# Editing a minibinder against a CsbD-like protein

The target is a CsbD-like domain-containing protein from Pseudomonadota.

Target sequence: MNKDQVKGAAKDFGGKIQEEVGKLTGSKEQQAKGLKNQAQGKVQEHVGDLEENVKDATDAVKEAMKP

Starting binder sequence: PSTEERGERFIRALRRAIRVLRRLLAGSSSSADRAEIRADLAFLDRPRRRLIRFILRYLRALRAKAAVADSPRVRRQIAFTRRKIRELRAL

This is the structural model for those sequences.
């Protein structure tokens, strides 16, 4: 797992906890912040997945173009 | 789970989060709470746009791969990637 994947998963997990605390306390603001943090964490994790996929596709092009 | 399956789960989760945030905004009577939720929705535009830019880089790399080593698998990856861009833009 690369750094973006790890940081994204951690933020997603923290956001889940924050959302649940918001539900239990009735705080719409805290629930919303938890959802925002989950969404941001999920984006960062997927960017990490895409970084690996871009590298793999780029390496395949380089291999195909070898003299 | 495959990268395609992870992408489908991600788009569903992001769509759900935005939908729930919009519902919380509509149901809020406090102007301070509405301002915070509105700021959270606006904040999500930046990571959503960052993701679209990365997916466009990936699409470009896939098209370059198809030009030198075309295959049904690469064509399916291109089609799926184009659909993900369309779905993210519609949020």
């Amino acid at each position: 797992m690369n750094k973006d994947q790890v940081k994204g998963a951690a933020k997603d997990f923290g956001g889940k906890i924050q959302e649940e605390v918001g539900k239990l306390t009735g705080s719409k603001e805290q629930q919303a912040k938890g959802l925002k943090n989950q969404a941001q964490g999920k984006v960062q994790e997927h960017v990490g997945d895409l970084e690996e996929n871009v590298k793999d596709a780029t390496d395949a092009v380089k291999e195909a173009m070898k003299p | 789970p495959s990268t395609e399956e992870r992408g489908e789960r991600f788009i569903r989760a992001l769509r759900r989060a935005i939908r729930v945030l919009r519902r919380l905004l509509a149901g809020s009577s406090s102007s301070a709470d509405r301002a915070e939720i509105r700021a959270d929705l606006a904040f999500l535009d930046r990571p959503r746009r960052r993701l679209i830019r990365f997916i466009l880089r990936y699409l470009r790399a896939l098209r370059a791969k198809a030009a030198v080593a075309d295959s049904p698998r690469v064509r399916r990856q291109i089609a799926f990637t184009r659909r993900k861009i369309r779905e993210l833009r519609a949020l």

All structures and binding effects described here are computed predictions, not measurements.

## 1. A61Y

With A61Y in binder helix 2, the predicted association with the target deteriorates. Neither version can be placed reliably on the target, so contacts cannot explain why the large aromatic tyrosine fares worse than alanine. The starting binder remains the incumbent, the best design so far, to which each new edit is applied.

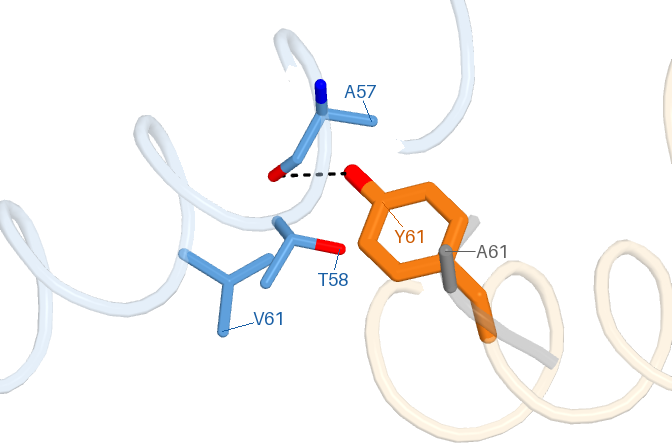
A61Y with target A57, T58 and V61; in close-ups, the old side chain is gray, the new one orange and target residues blue. Here and below, any dashes link polar atoms that lie close in one sampled model; the text counts only contacts that most of the models share.

## 2. G7A

G7A in binder helix 1 weakens predicted binding. Alanine adds a methyl group and usually suits a helix better than glycine does, but that is no guarantee of a better interface. Both binding geometries are uncertain, leaving the cause open.

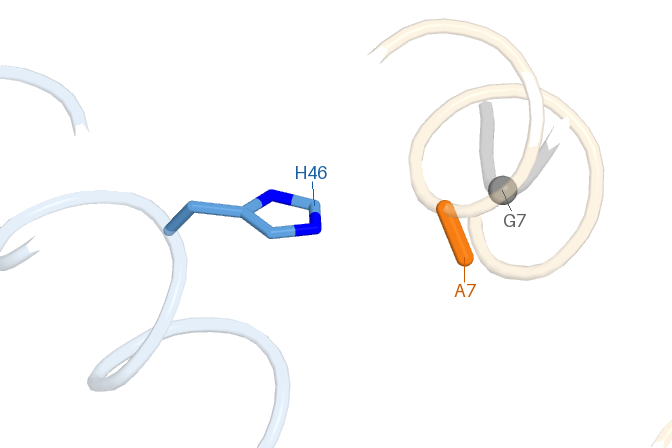
G7A with target H46, the old binder overlaid on the new pose.

## 3. R50L

Applied to helix 2 of this binder, R50L is predicted to be detrimental to binding the target. It trades a positive charge for a hydrophobic side chain, though without a dependable model of either complex, no particular interaction can be blamed.

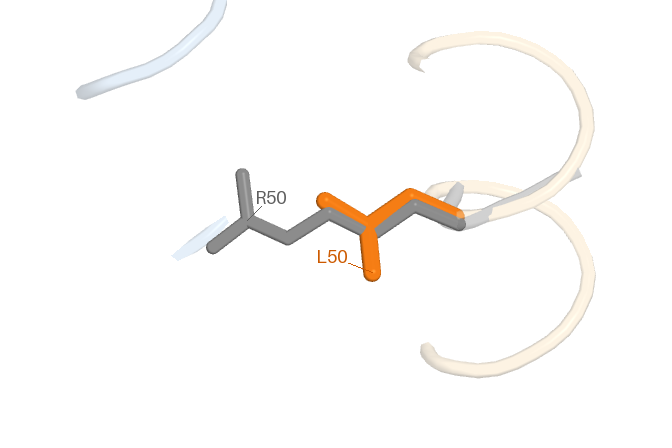
R50L, the old binder overlaid on the new pose, with no target residue near enough to draw.

## 4. A61G

Should A61G be made, recognition of the target is expected to deteriorate. Both a larger and a smaller residue now trail alanine at this helix 2 position. Glycine may loosen the helix, but that would not account for tyrosine, and the binder's placement remains too uncertain to say more.

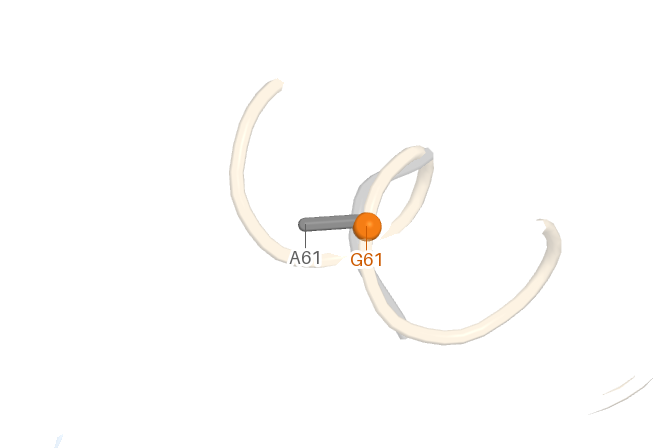
A61G, the old binder overlaid on the new pose, with no target residue within drawing range.

## 5. L24Q

Owing to L24Q in binder helix 1, the modelled complex weakens. A polar amide replaces a hydrophobic side chain, which could cost packing, although neither design has trustworthy contacts to support that idea. The starting binder is still the incumbent.

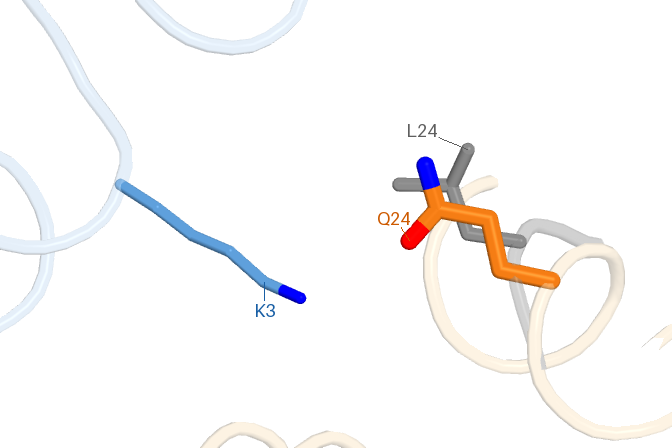
L24Q with target K3, the old binder overlaid on the new pose.

## 6. F43E

For F43E in binder helix 2, the model expects binding to rise sharply. With phenylalanine, the binder has no well-defined position on the target. With glutamate it does, and binder E43 forms a salt bridge with target K36 and a backbone hydrogen bond with target Q40.

The likely reason is charge complementarity: a carboxylate can pair with the positive tip of lysine, whereas phenylalanine offers only an uncharged ring. This design becomes the incumbent.

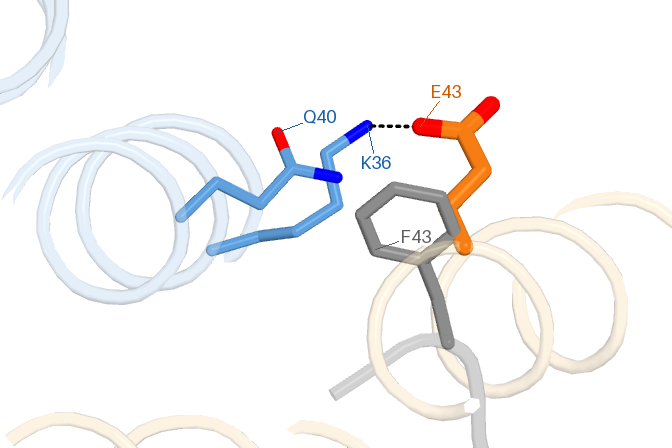
F43E with target K36 and Q40.

## 7. E43H

With E43H, the predicted association deteriorates severely. The incumbent's links to target K36 and Q40 give way to an uncertain binding geometry. Histidine can form hydrogen bonds but is not negatively charged, which suggests that polarity alone is not enough here. The binder keeps E43.

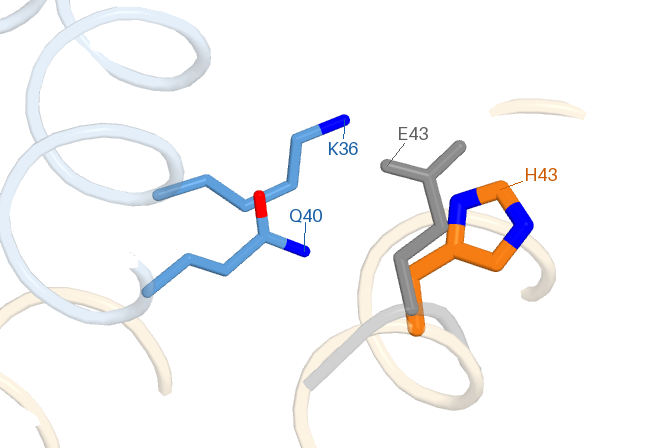
E43H with target K36 and Q40.

## 8. R16V

R16V in binder helix 1 greatly weakens predicted binding. Arginine does two jobs, resting against target L35 and forming a salt bridge with target E19. Valine preserves the L35 contact but is short and uncharged, so the missing salt bridge is the probable cost. The binder keeps R16.

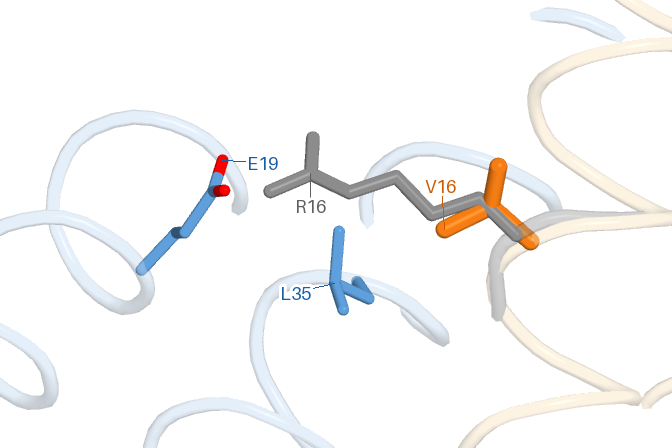
R16V with target E19 and L35.

## 9. G7T

Applied to the incumbent, G7T is predicted to harm binding. Glycine only grazes target H46, while threonine brushes target L50 in a shifted pose.

The changes spread along helix 1. Binder R6 gains packing against target N53, and binder F10 leaves target K42 for V47 and L50. Meanwhile, binder A13 loses target A39, and binder R16 loses its salt bridge to target E19. The branched threonine may not fit the original arrangement, and the new contacts apparently do not repay the losses. Glycine stays.

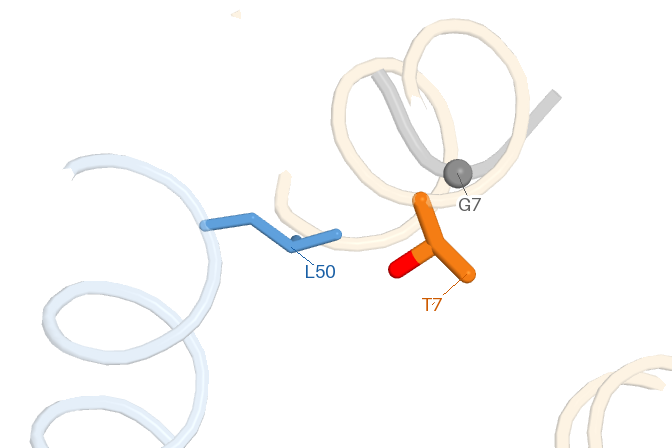
G7T with target L50, the old binder overlaid on the new pose.

## 10. I55N

Should I55N be made in binder helix 2, recognition of the target is expected to improve. Hydrophobic isoleucine and polar asparagine both lie against target L50, so the local contact does not explain the gain. Elsewhere, binder R50 now packs against target V47, hinting at a small adjustment in how the helix sits. The new incumbent carries F43E and I55N.

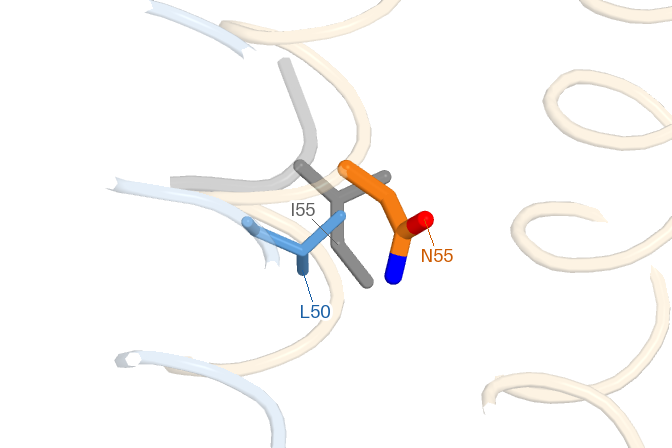
I55N with target L50.

## 11. E43W

Owing to E43W, the modelled complex weakens drastically. The incumbent's glutamate both packs against target K36 and pairs with its charge, whereas the tryptophan design cannot be placed with confidence. Phenylalanine, histidine and tryptophan all share this problem, suggesting a need for negative charge, a poor fit for rings, or both. Glutamate stays.

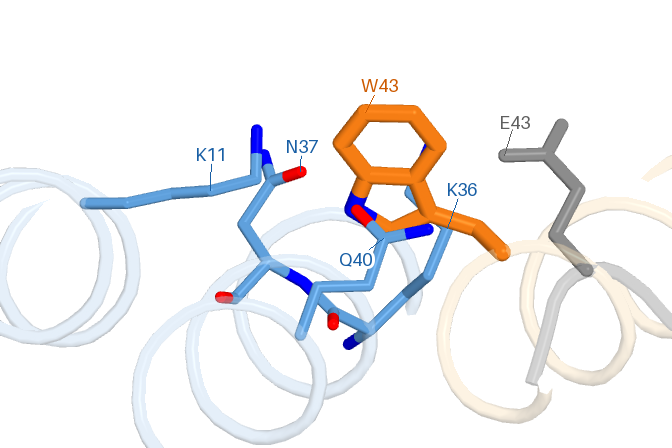
E43W with target K11, K36, N37 and Q40, the variant overlaid on the earlier design's pose.

## 12. K65M

For K65M in binder helix 2, the model expects binding to fall. Lysine rests on target A60, while methionine meets target A57 instead, and binder V68 loses its contact with target V61. The lysine has no salt bridge to the target to lose, so disturbed packing at this end of the helix is a plausible cause. The incumbent stands.

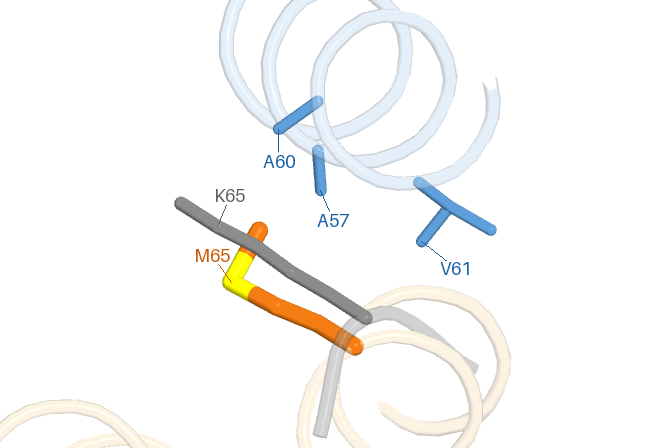
K65M with target A57, A60 and V61.

## 13. G7Y

G7Y weakens predicted binding by a wide margin. Despite its size, tyrosine only skims target H46, as glycine does. Binder F10 gains packing on target V43 and binder E43 gains a hydrogen bond to target Q40, but binder F54 loses target E51.

These changes do not readily explain so large a drop. Still, alanine, threonine and tyrosine each fare worse than glycine, so binder position 7 appears to tolerate added bulk poorly. Glycine is retained.

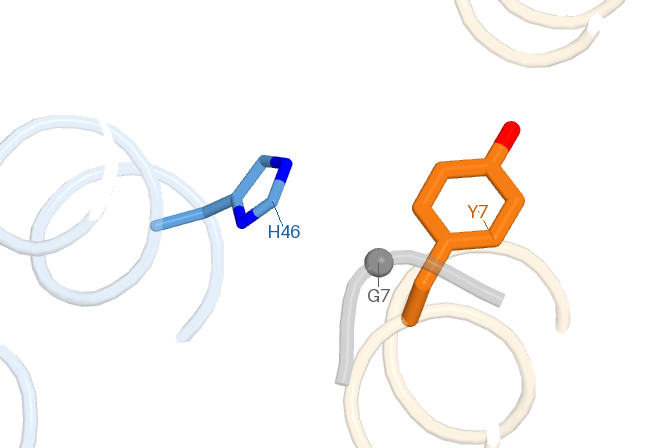
G7Y with target H46.

## 14. A64W

With A64W in binder helix 2, the predicted association seems to hold. Alanine scarcely reaches target V61, whereas tryptophan packs against it, as binder K65 now does too. In exchange, binder V68 loses target V61 and A64. The large ring appears to redistribute hydrophobic packing with little net benefit, and the edit is not kept.

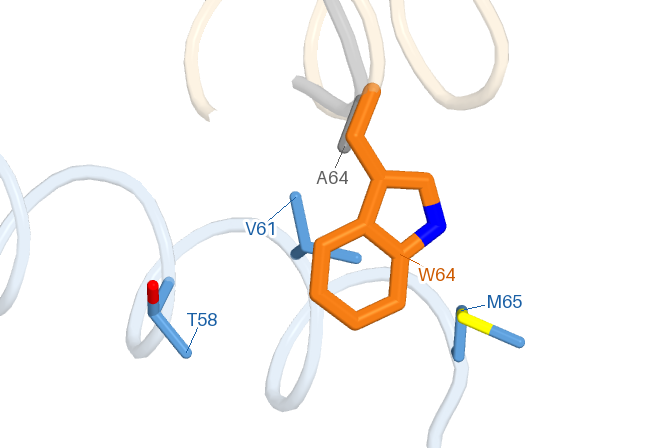
A64W with target T58, V61 and M65.

## 15. D33H

Applied to helix 2 of the binder, D33H is predicted to be roughly neutral for binding. Aspartate makes only glancing contact with target E29, while histidine packs against it and forms a hydrogen bond. Removing a like charge sounds favorable, but this site may be too peripheral to matter much. The incumbent is unchanged.

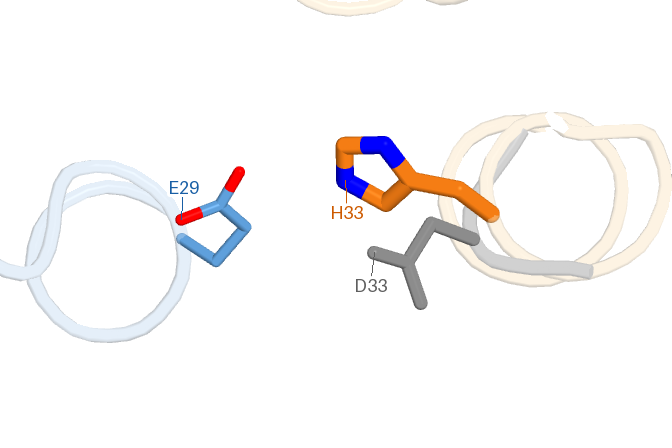
D33H with target E29, the old binder overlaid on the new pose.

## 16. V68L

Should V68L be made in binder helix 2, recognition of the target is expected to deteriorate. Valine sits against both V61 and A64 of the target, while leucine retains only V61. Both side chains are hydrophobic, so shape probably decides the matter, with compact valine better matching this patch. Valine stays.

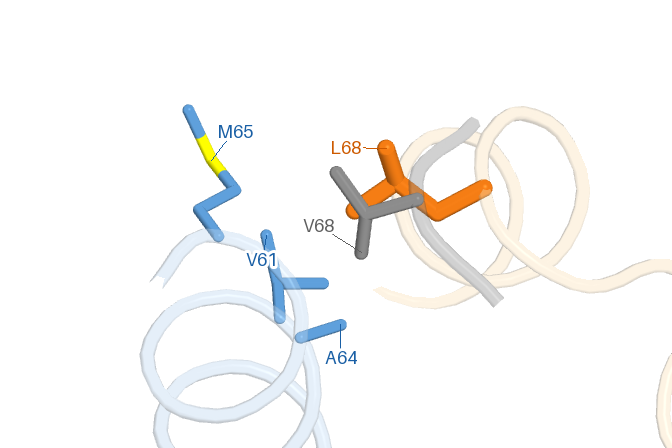
V68L with target V61, A64 and M65.

## 17. F10A

Owing to F10A in binder helix 1, the modelled complex strengthens greatly. Phenylalanine lies against target K42, E45 and H46, a largely polar surface. Alanine keeps target K42 and picks up the hydrophobic V43 beside it. Binder L14 also gains target A39, while binder A13 loses target K42 and binder N55 loses target L50.

Removing the ring plausibly lets helix 1 settle more snugly on the target's small nonpolar residues. This design becomes the incumbent.

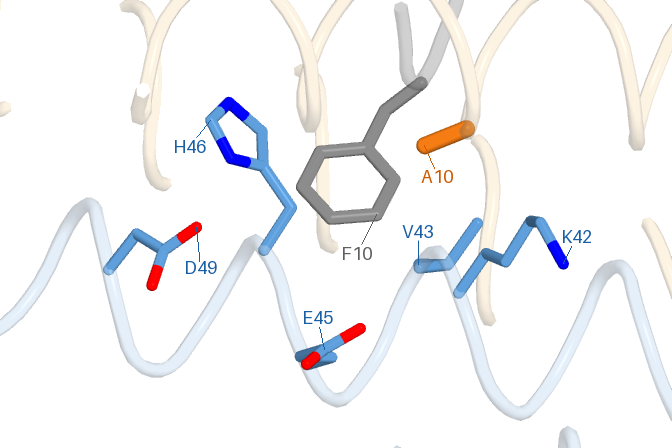
F10A with target K42, V43, E45, H46 and D49.

## The final design and what the target favors

The best design overall carries F10A, F43E and I55N. It is predicted to bind far better than the starting binder, through a confidently modelled interface.

Final binder sequence: PSTEERGERAIRALRRAIRVLRRLLAGSSSSADRAEIRADLAELDRPRRRLIRFNLRYLRALRAKAAVADSPRVRRQIAFTRRKIRELRAL

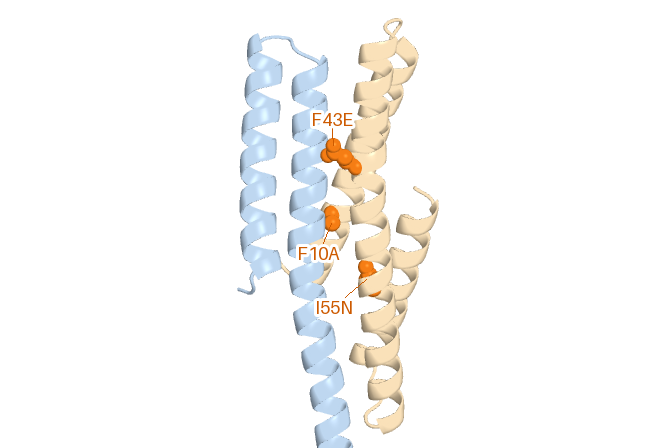
The whole final complex, with the target pale blue, the binder pale orange and side chains that differ from the start as orange spheres.

The predictions favor two binder helices that combine nonpolar packing with matched charges. The clearest charge preferences are glutamate at binder position 43, facing target K36, and arginine at 16, facing target E19. Further salt bridges join binder R6 to target D49, binder E36 to target K33, binder D40 to target K33 and K36, and binder R50 to target D4, though their separate contributions in this complex are untested.

On helix 1, the predictions favor glycine at 7 and alanine at 10. Binder A10, A13, L14, A17, V20 and L21 together cover the nonpolar stripe of target A32, L35, A39 and V43. On helix 2, binder P47, L51, F54 and Y58 extend the packing over target V43, V47, L50 and V54. Lysine at 65 and a compact valine at 68 are favored opposite target A60, V61 and A64. Asparagine is preferred to isoleucine at binder position 55, perhaps indirectly, since it no longer packs on the target in the final complex.

The predictions argue against rings at binder position 43, losing the charge at 16, adding bulk at 7 or 10, and using methionine at 65 or leucine at 68. Extra contact from binder positions 33 and 64 brings no clear predicted gain. Overall, they favor keeping the charge pairs intact and using small side chains where helix 1 meets the target around K42 to H46.